# Editing a nanobody against ribosomal protein bS16

Target, bacterial small ribosomal subunit protein bS16: MVKIKLRRMGKKKEPSFRLIVIDGRKQPKSSYIESLGYYNPRSEKENLSVDMERLEYWLRNGAQPTESVKNLINKLKSKEVTQ

Starting nanobody, numbered sequentially along the chain: QVQLVESGGGLVQAGGSLRLSCAVSGRTFSSGRMGWFRQAPGKEREFVAGINWRGDRTYVADSAKGRFTISRDNAKNSVYLQMDSLKPEDTALYYCAATQNVLVRLEDIGKAETYWGQGTQVTVSS

Backbone model:
Amino acid sequence: MVKIKLRRMGKKKEPSFRLIVIDGRKQPKSSYIESLGYYNPRSEKENLSVDMERLEYWLRNGAQPTESVKNLINKLKSKEVTQ
Amino acid sequence: QVQLVESGGGLVQAGGSLRLSCAVSGRTFSSGRMGWFRQAPGKEREFVAGINWRGDRTYVADSAKGRFTISRDNAKNSVYLQMDSLKPEDTALYYCAATQNVLVRLEDIGKAETYWGQGTQVTVSS
């Protein structure tokens, strides 16, 4: 099962995350299939920098987002509706 | 590295039209939110229009509604501003802007981590 997850990259008190596509059967620190971008919750404006074309490709092809990724996806969709 | 290059500015008479173009070069940036800003002499830079990564959602500032249309062609990595019914008040340096931060609303593109072009001058004479 292919998953989309946040992988922690920053210091303990200054967290940053890479948004990755990974084989869910592999160990947590194994290499990922693809990096989709990064997420910095503590920047002045919350920063989710994502390749949307690749994210939508993986979602369309059955990749399973973790709950934290689902929350981010819902948030970005609400921002796209502002028109 | 992401670079934005504007073109299509110039001198036009009131009531005329111009089409501005913004080419994105370097790495592919087809997933970014894009916008146009302008700055007249002695004024702050102001938002004109924004467009989402697909090009199917846009937001146009009230001062330009009904006159300006933003669009994009992701195959050419380009964003356009069609400006119709131009007024002398539209005279400004027009900037292309981009962000990959998908949590930023279209009207707030310039308030996040933003890449800027050098600008293209639009001058509307009476």

All structures here were computed, not measured, so every effect on binding is a prediction.

## Design 1

The starting nanobody took two CDR3 edits, Val104Leu and Glu113Gln. Val104 had grazed target Lys45, and Glu113 had hydrogen-bonded to target Asn47. Predicted affinity turned out higher, and this design became the template. Leu104 and binder Ala112 now lay against Lys45, while Gln113 rested on Asn47. The longer leucine may have covered the lysine's aliphatic stem better.

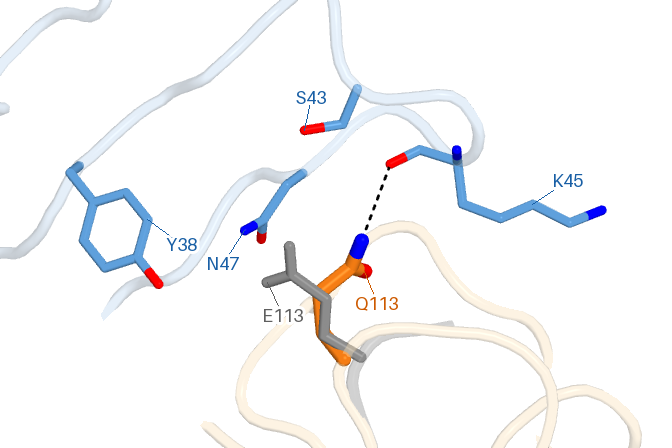
Glu113Gln near target Lys45 and Asn47, with the old side chain gray, the new one orange and target residues blue. Each close-up shows one of several predicted models, with close polar atoms joined by dashes; the text follows the consensus of the predictions, so the two can differ.

## Design 2

Thr28Ala changed a CDR1 residue with no steady contact, and Leu103Glu replaced a leucine nestled among target Glu46, Leu48, Lys75 and Leu76. Binding was predicted to be greatly weakened, and the template stayed. No reliable pose emerged, probably because a carboxylate sat poorly beside two leucines and a glutamate.

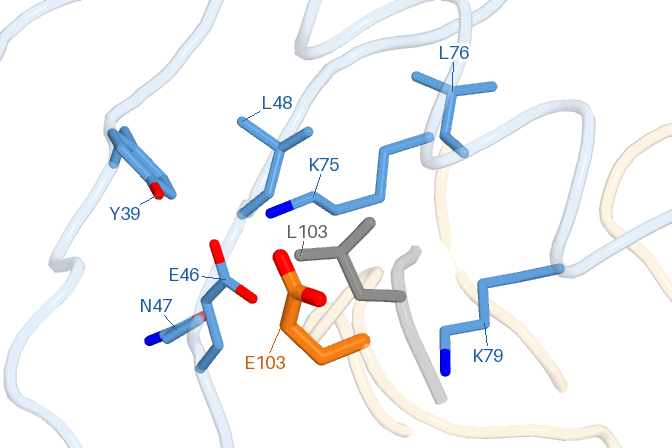
Leu103Glu, laid onto the template's pose, near target Glu46, Leu48, Lys75 and Leu76.

## Design 3

Arg54Leu altered CDR2's salt-bridge partner for target Glu56, and Gln113Tyr replaced the glutamine resting on target Asn47. Modelled binding moved sharply downward, so neither edit was kept. The nanobody could not be placed with confidence. Leucine cannot pair with Glu56, though the bulky tyrosine may also have interfered.

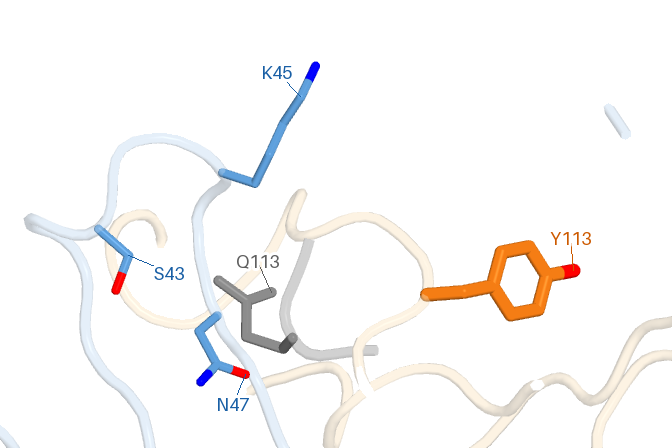
Gln113Tyr, laid onto the template's pose, near target Lys45 and Asn47.

## Design 4

Thr28Glu came with Asn101Tyr. Thr28 had no regular partner, whereas Asn101 in CDR3 touched target Asn47 and hydrogen-bonded to the backbone of Glu46 and Leu48. Expected affinity decreased steeply, leaving the template in place. The pose was uncertain; an aromatic ring probably could not reproduce the small amide's backbone bonds.

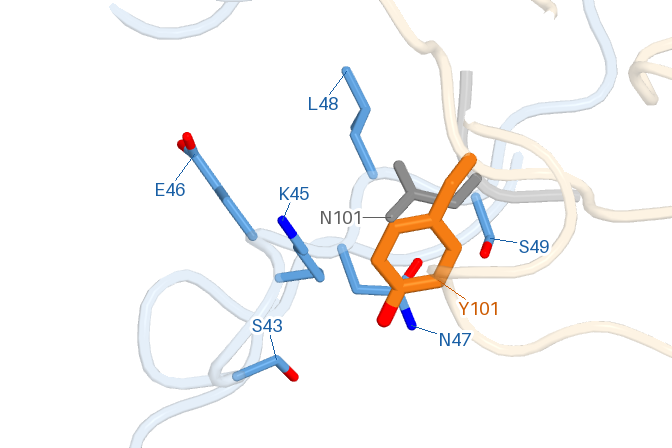
Asn101Tyr, laid onto the template's pose, near target Glu46, Asn47 and Leu48.

## Design 5

Arg57Asn changed a CDR2 residue that brushed target Glu80. Val102Lys replaced a CDR3 valine that paired backbone to backbone with target Leu48 and touched Leu48, Met52 and Leu76. Predicted affinity came out far lower, and both were dropped. No dependable pose was found, plausibly because lysine brought charge into a hydrophobic patch.

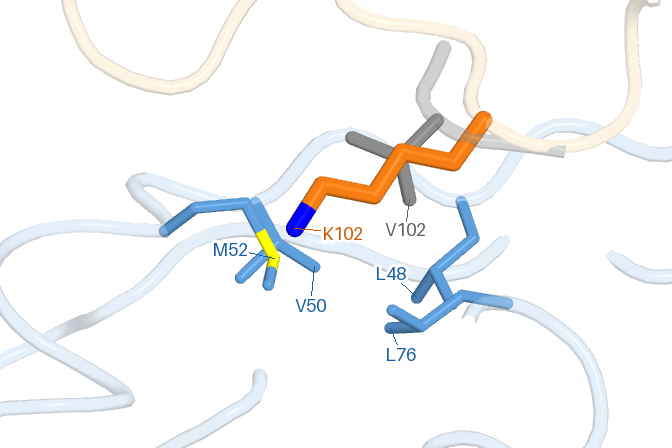
Val102Lys, laid onto the template's pose, near target Leu48, Met52 and Leu76.

## Design 6

Arg57Lys and Ala112Ser changed the residues skimming target Glu80 and lying against target Lys45, respectively. The prediction was weaker binding, and the template stood. Both new residues kept the old contacts, which therefore did not explain the loss.

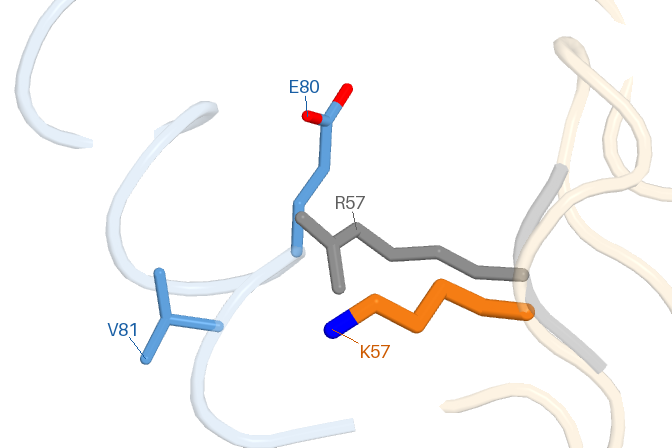
Arg57Lys near target Glu80 and Val81.

## Design 7

Leu103Met and Ala112Met put methionines in place of the leucine among target Glu46, Leu48, Lys75 and Leu76 and the alanine beside Lys45. Modelled binding fell a long way, and neither was retained. There was no trustworthy pose. Position 103 may need leucine's shape as well as its hydrophobicity, or Met112 may have been too large.

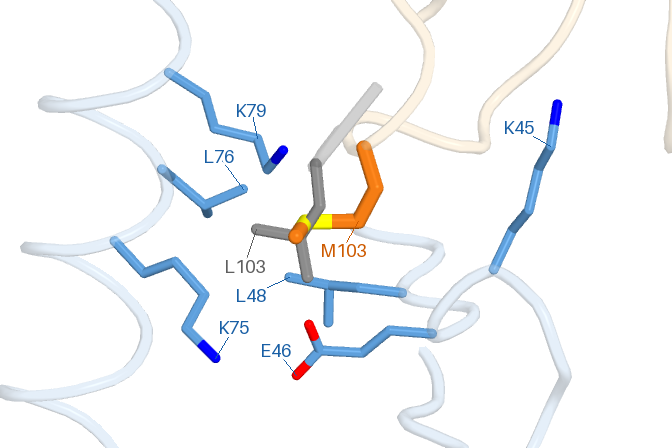
Leu103Met near target Glu46, Leu48, Lys75 and Leu76.

## Design 8

Val102Leu enlarged the residue touching target Leu48, Met52 and Leu76, and Arg105Asp reversed a CDR3 charge that had only skimmed target Thr82 and Gln83. Expected affinity increased, making this the template.

Leu102 kept the backbone bond to Leu48 and the packing against Met52 and Leu76, though it no longer packed against Leu48. Asp105 formed a salt bridge with target Lys79, as did binder Asp108 with Lys45, while Ala112 lost its contact. Binder Ser31 gained a hydrogen bond to the Met52 backbone, and the backbone of binder Leu103 gained one to Lys79. Better charge matching probably helped, although the two edits were never separated.

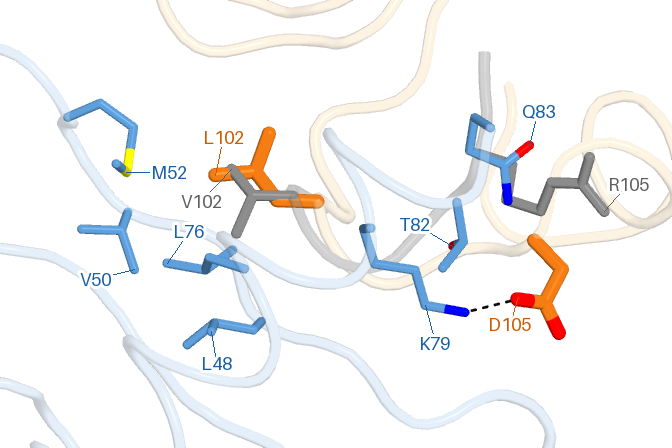
Val102Leu and Arg105Asp near target Leu48, Met52, Leu76 and Lys79.

## Design 9

Tyr59Leu replaced a CDR2 ring lying on target Gln83, and Leu104Tyr replaced the leucine against target Lys45. Predicted affinity was lower, so the template was kept. Tyr104 still touched Lys45, but Leu59 had no steady contact and binder Asp108 lost its salt bridge. Those losses apparently outweighed a new salt bridge from binder Arg33 to target Glu80 and a backbone hydrogen bond from binder Gln100 to target Ser49.

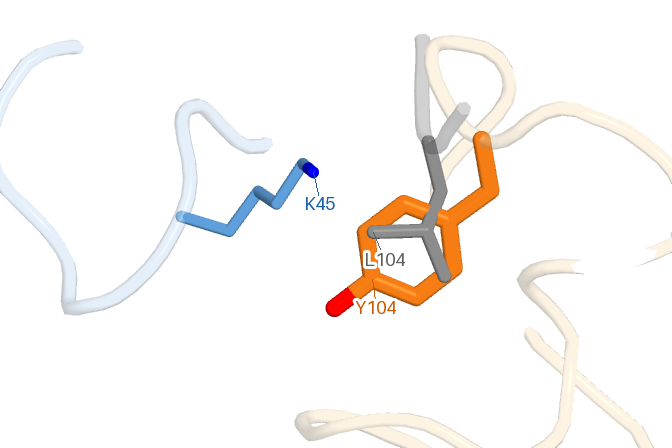
Leu104Tyr beside target Lys45.

## Design 10

Phe29Thr and Gly32Ala changed two CDR1 residues, neither in steady contact with the target. Binding was predicted to improve, and this became the template. Thr29 only brushed target Asp51, and Ala32 still had no partner. Between them, however, Ser30 now hydrogen-bonded to target Ser49, and Ser31 bonded to the backbone of target Val50 through both its backbone and its side chain. The edits probably reshaped the loop, presenting its serines to the target's strand.

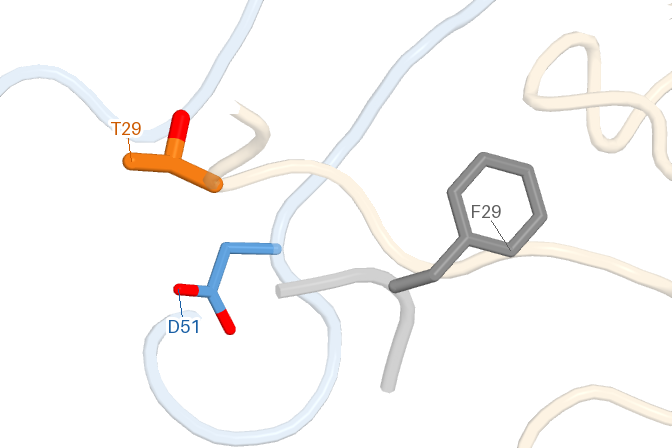
Phe29Thr near target Asp51, with the old binder laid onto the new pose.

## Design 11

Ser31Pro replaced the serine bonded to the backbone of target Val50 and Met52, and Arg54Tyr replaced the arginine paired with target Glu56. Modelled binding dropped sharply, and both were discarded.

Pro31, with neither an amide hydrogen nor a hydroxyl, made no steady contact. Binder Ser30 lost its bond to Ser49, and Asp108 its packing against Lys45. Tyr54 hydrogen-bonded to Glu56 and leaned on target Glu80, but offered no charge. New contacts from binder Arg33, Leu102 and Ala112 apparently could not compensate.

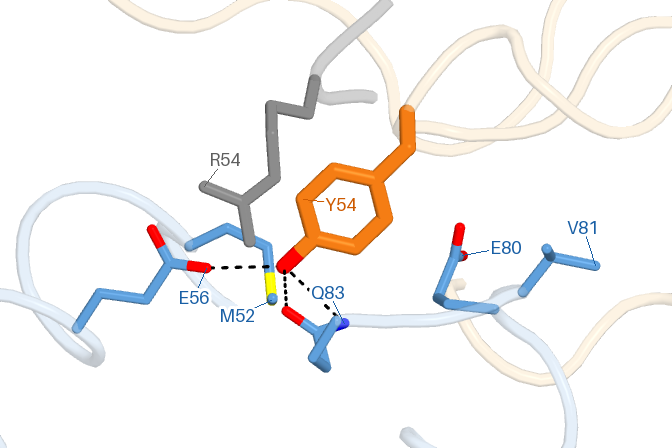
Arg54Tyr near target Glu56 and Glu80.

## Design 12

Asn101Ser shortened the residue bonded to the backbone of target Glu46 and Leu48, and Leu102Gln replaced the leucine against target Met52 and Leu76. Expected affinity decreased greatly, and the template remained. No convincing pose emerged. Serine may have lacked the amide's bonding geometry, and glutamine was probably too polar for the patch.

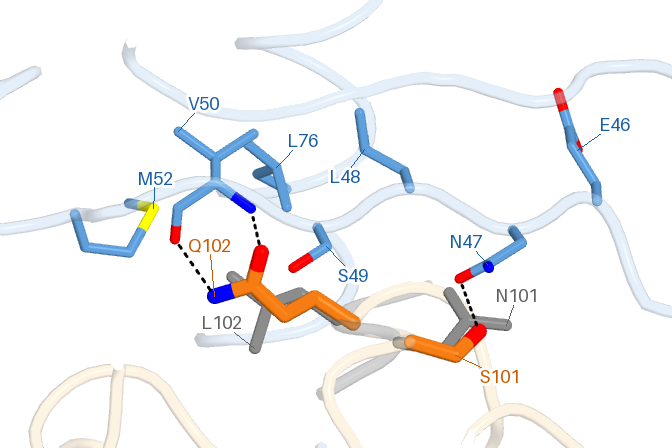
Leu102Gln and Asn101Ser near target Glu46, Leu48, Met52 and Leu76.

## Design 13

Arg33Lys in CDR1 and Asn52Thr in CDR2 changed residues that only grazed target Gln83 and Glu80, respectively. Predicted affinity turned out much lower, and neither was carried forward. Both lost touch with the target. Binder Ser30 also lost its bond to Ser49, Ser31 its backbone pairing with Val50, and Asp108 its packing against Lys45. The old residues may have supported the loops' shape.

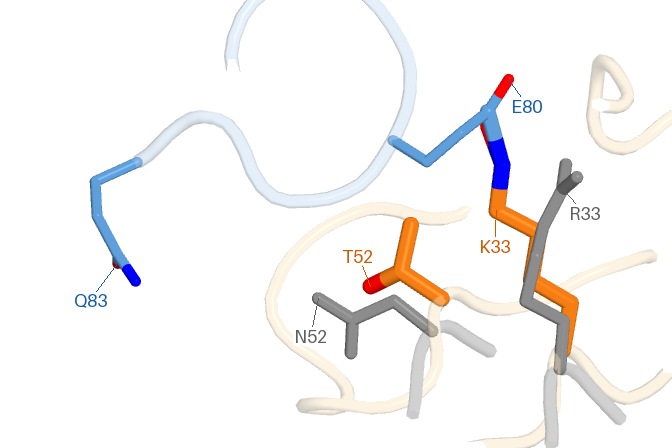
Arg33Lys and Asn52Thr near target Glu80 and Gln83.

## Design 14

Arg33Trp and Leu102Phe placed aromatics at the position skimming target Gln83 and the one against target Met52 and Leu76. Binding was predicted to be far weaker, so the template held. The pose was unresolved. Either ring could have crowded the interface, and Arg33 may again have been missed.

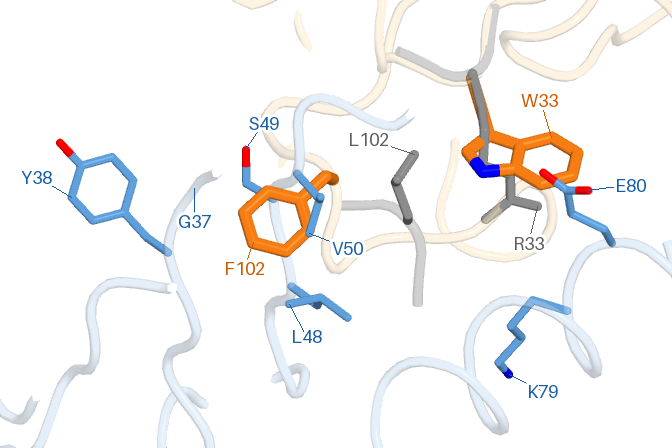
Leu102Phe and Arg33Trp, laid onto the template's pose, near target Leu48, Val50 and Glu80.

## Design 15

Asn52Glu changed the asparagine brushing target Glu80, and Arg54Lys changed the arginine paired with target Glu56. Modelled binding moved steeply downward, and both were set aside. The nanobody had no reliable placement. Glu52 may have been repelled by Glu80, and lysine, despite its charge, may have lacked arginine's reach and geometry.

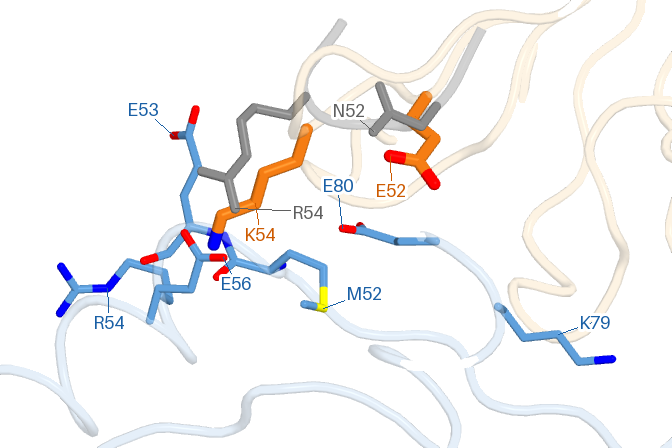
Arg54Lys and Asn52Glu, laid onto the template's pose, near target Glu56 and Glu80.

## Design 16

Leu103Phe replaced the leucine among target Glu46, Leu48, Lys75 and Leu76, and Leu104Asn replaced the one against Lys45. Expected affinity decreased markedly, leaving the template unchanged. Phe103 kept those neighbours and also lay against target Lys79, Asn104 hydrogen-bonded to Lys45, and binder Leu102 reached Val50. Yet binder Ser30 lost its bond to Ser49, and Asp108 its packing against Lys45, suggesting that the fit had shifted.

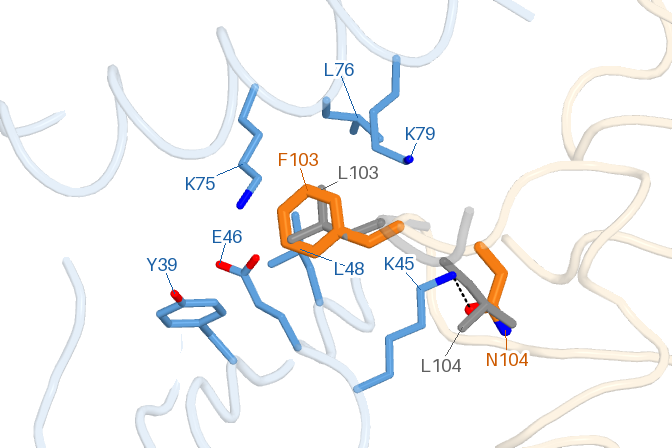
Leu103Phe and Leu104Asn near target Lys45, Leu48, Leu76 and Lys79.

## The best design and what bS16 wants

Design 10 was best overall, with a confidently modelled interface and far better predicted binding than the start. It carried Phe29Thr, Gly32Ala, Val102Leu, Val104Leu, Arg105Asp and Glu113Gln.

Final sequence: QVQLVESGGGLVQAGGSLRLSCAVSGRTTSSARMGWFRQAPGKEREFVAGINWRGDRTYVADSAKGRFTISRDNAKNSVYLQMDSLKPEDTALYYCAATQNLLLDLEDIGKAQTYWGQGTQVTVSS

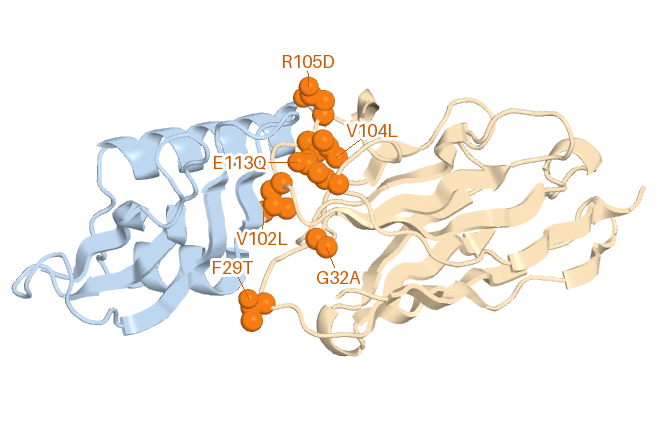
The final complex, with the target pale blue, the binder pale orange and side chains differing from the start as orange spheres.

Because edits came in pairs, each position's preference remains an inference. The predictions favored hydrogen bonds along the target's Glu46 to Met52 stretch, supplied by binder Ser30, Ser31, Asn101 and the backbone of residue 102. They also favored branched aliphatic side chains at binder positions 102 and 103, covering target Leu48, Met52 and Leu76, with leucine at 104 against Lys45.

Around that core, the favored binder matched charges: Arg54 with target Glu56, Asp105 with Lys79, and Asp108 with Lys45. Its Trp53 lay across target Met52, Glu53 and Glu56, Tyr59 against Gln83, and Gln113 against Asn47.

The predictions argued against charged, polar or aromatic residues at binder positions 102 and 103, proline at 31, and replacing Asn101 or Arg54. Even conservative swaps, such as methionine at 103 or lysine at 33, 54 or 57, appeared only in designs predicted to bind less well.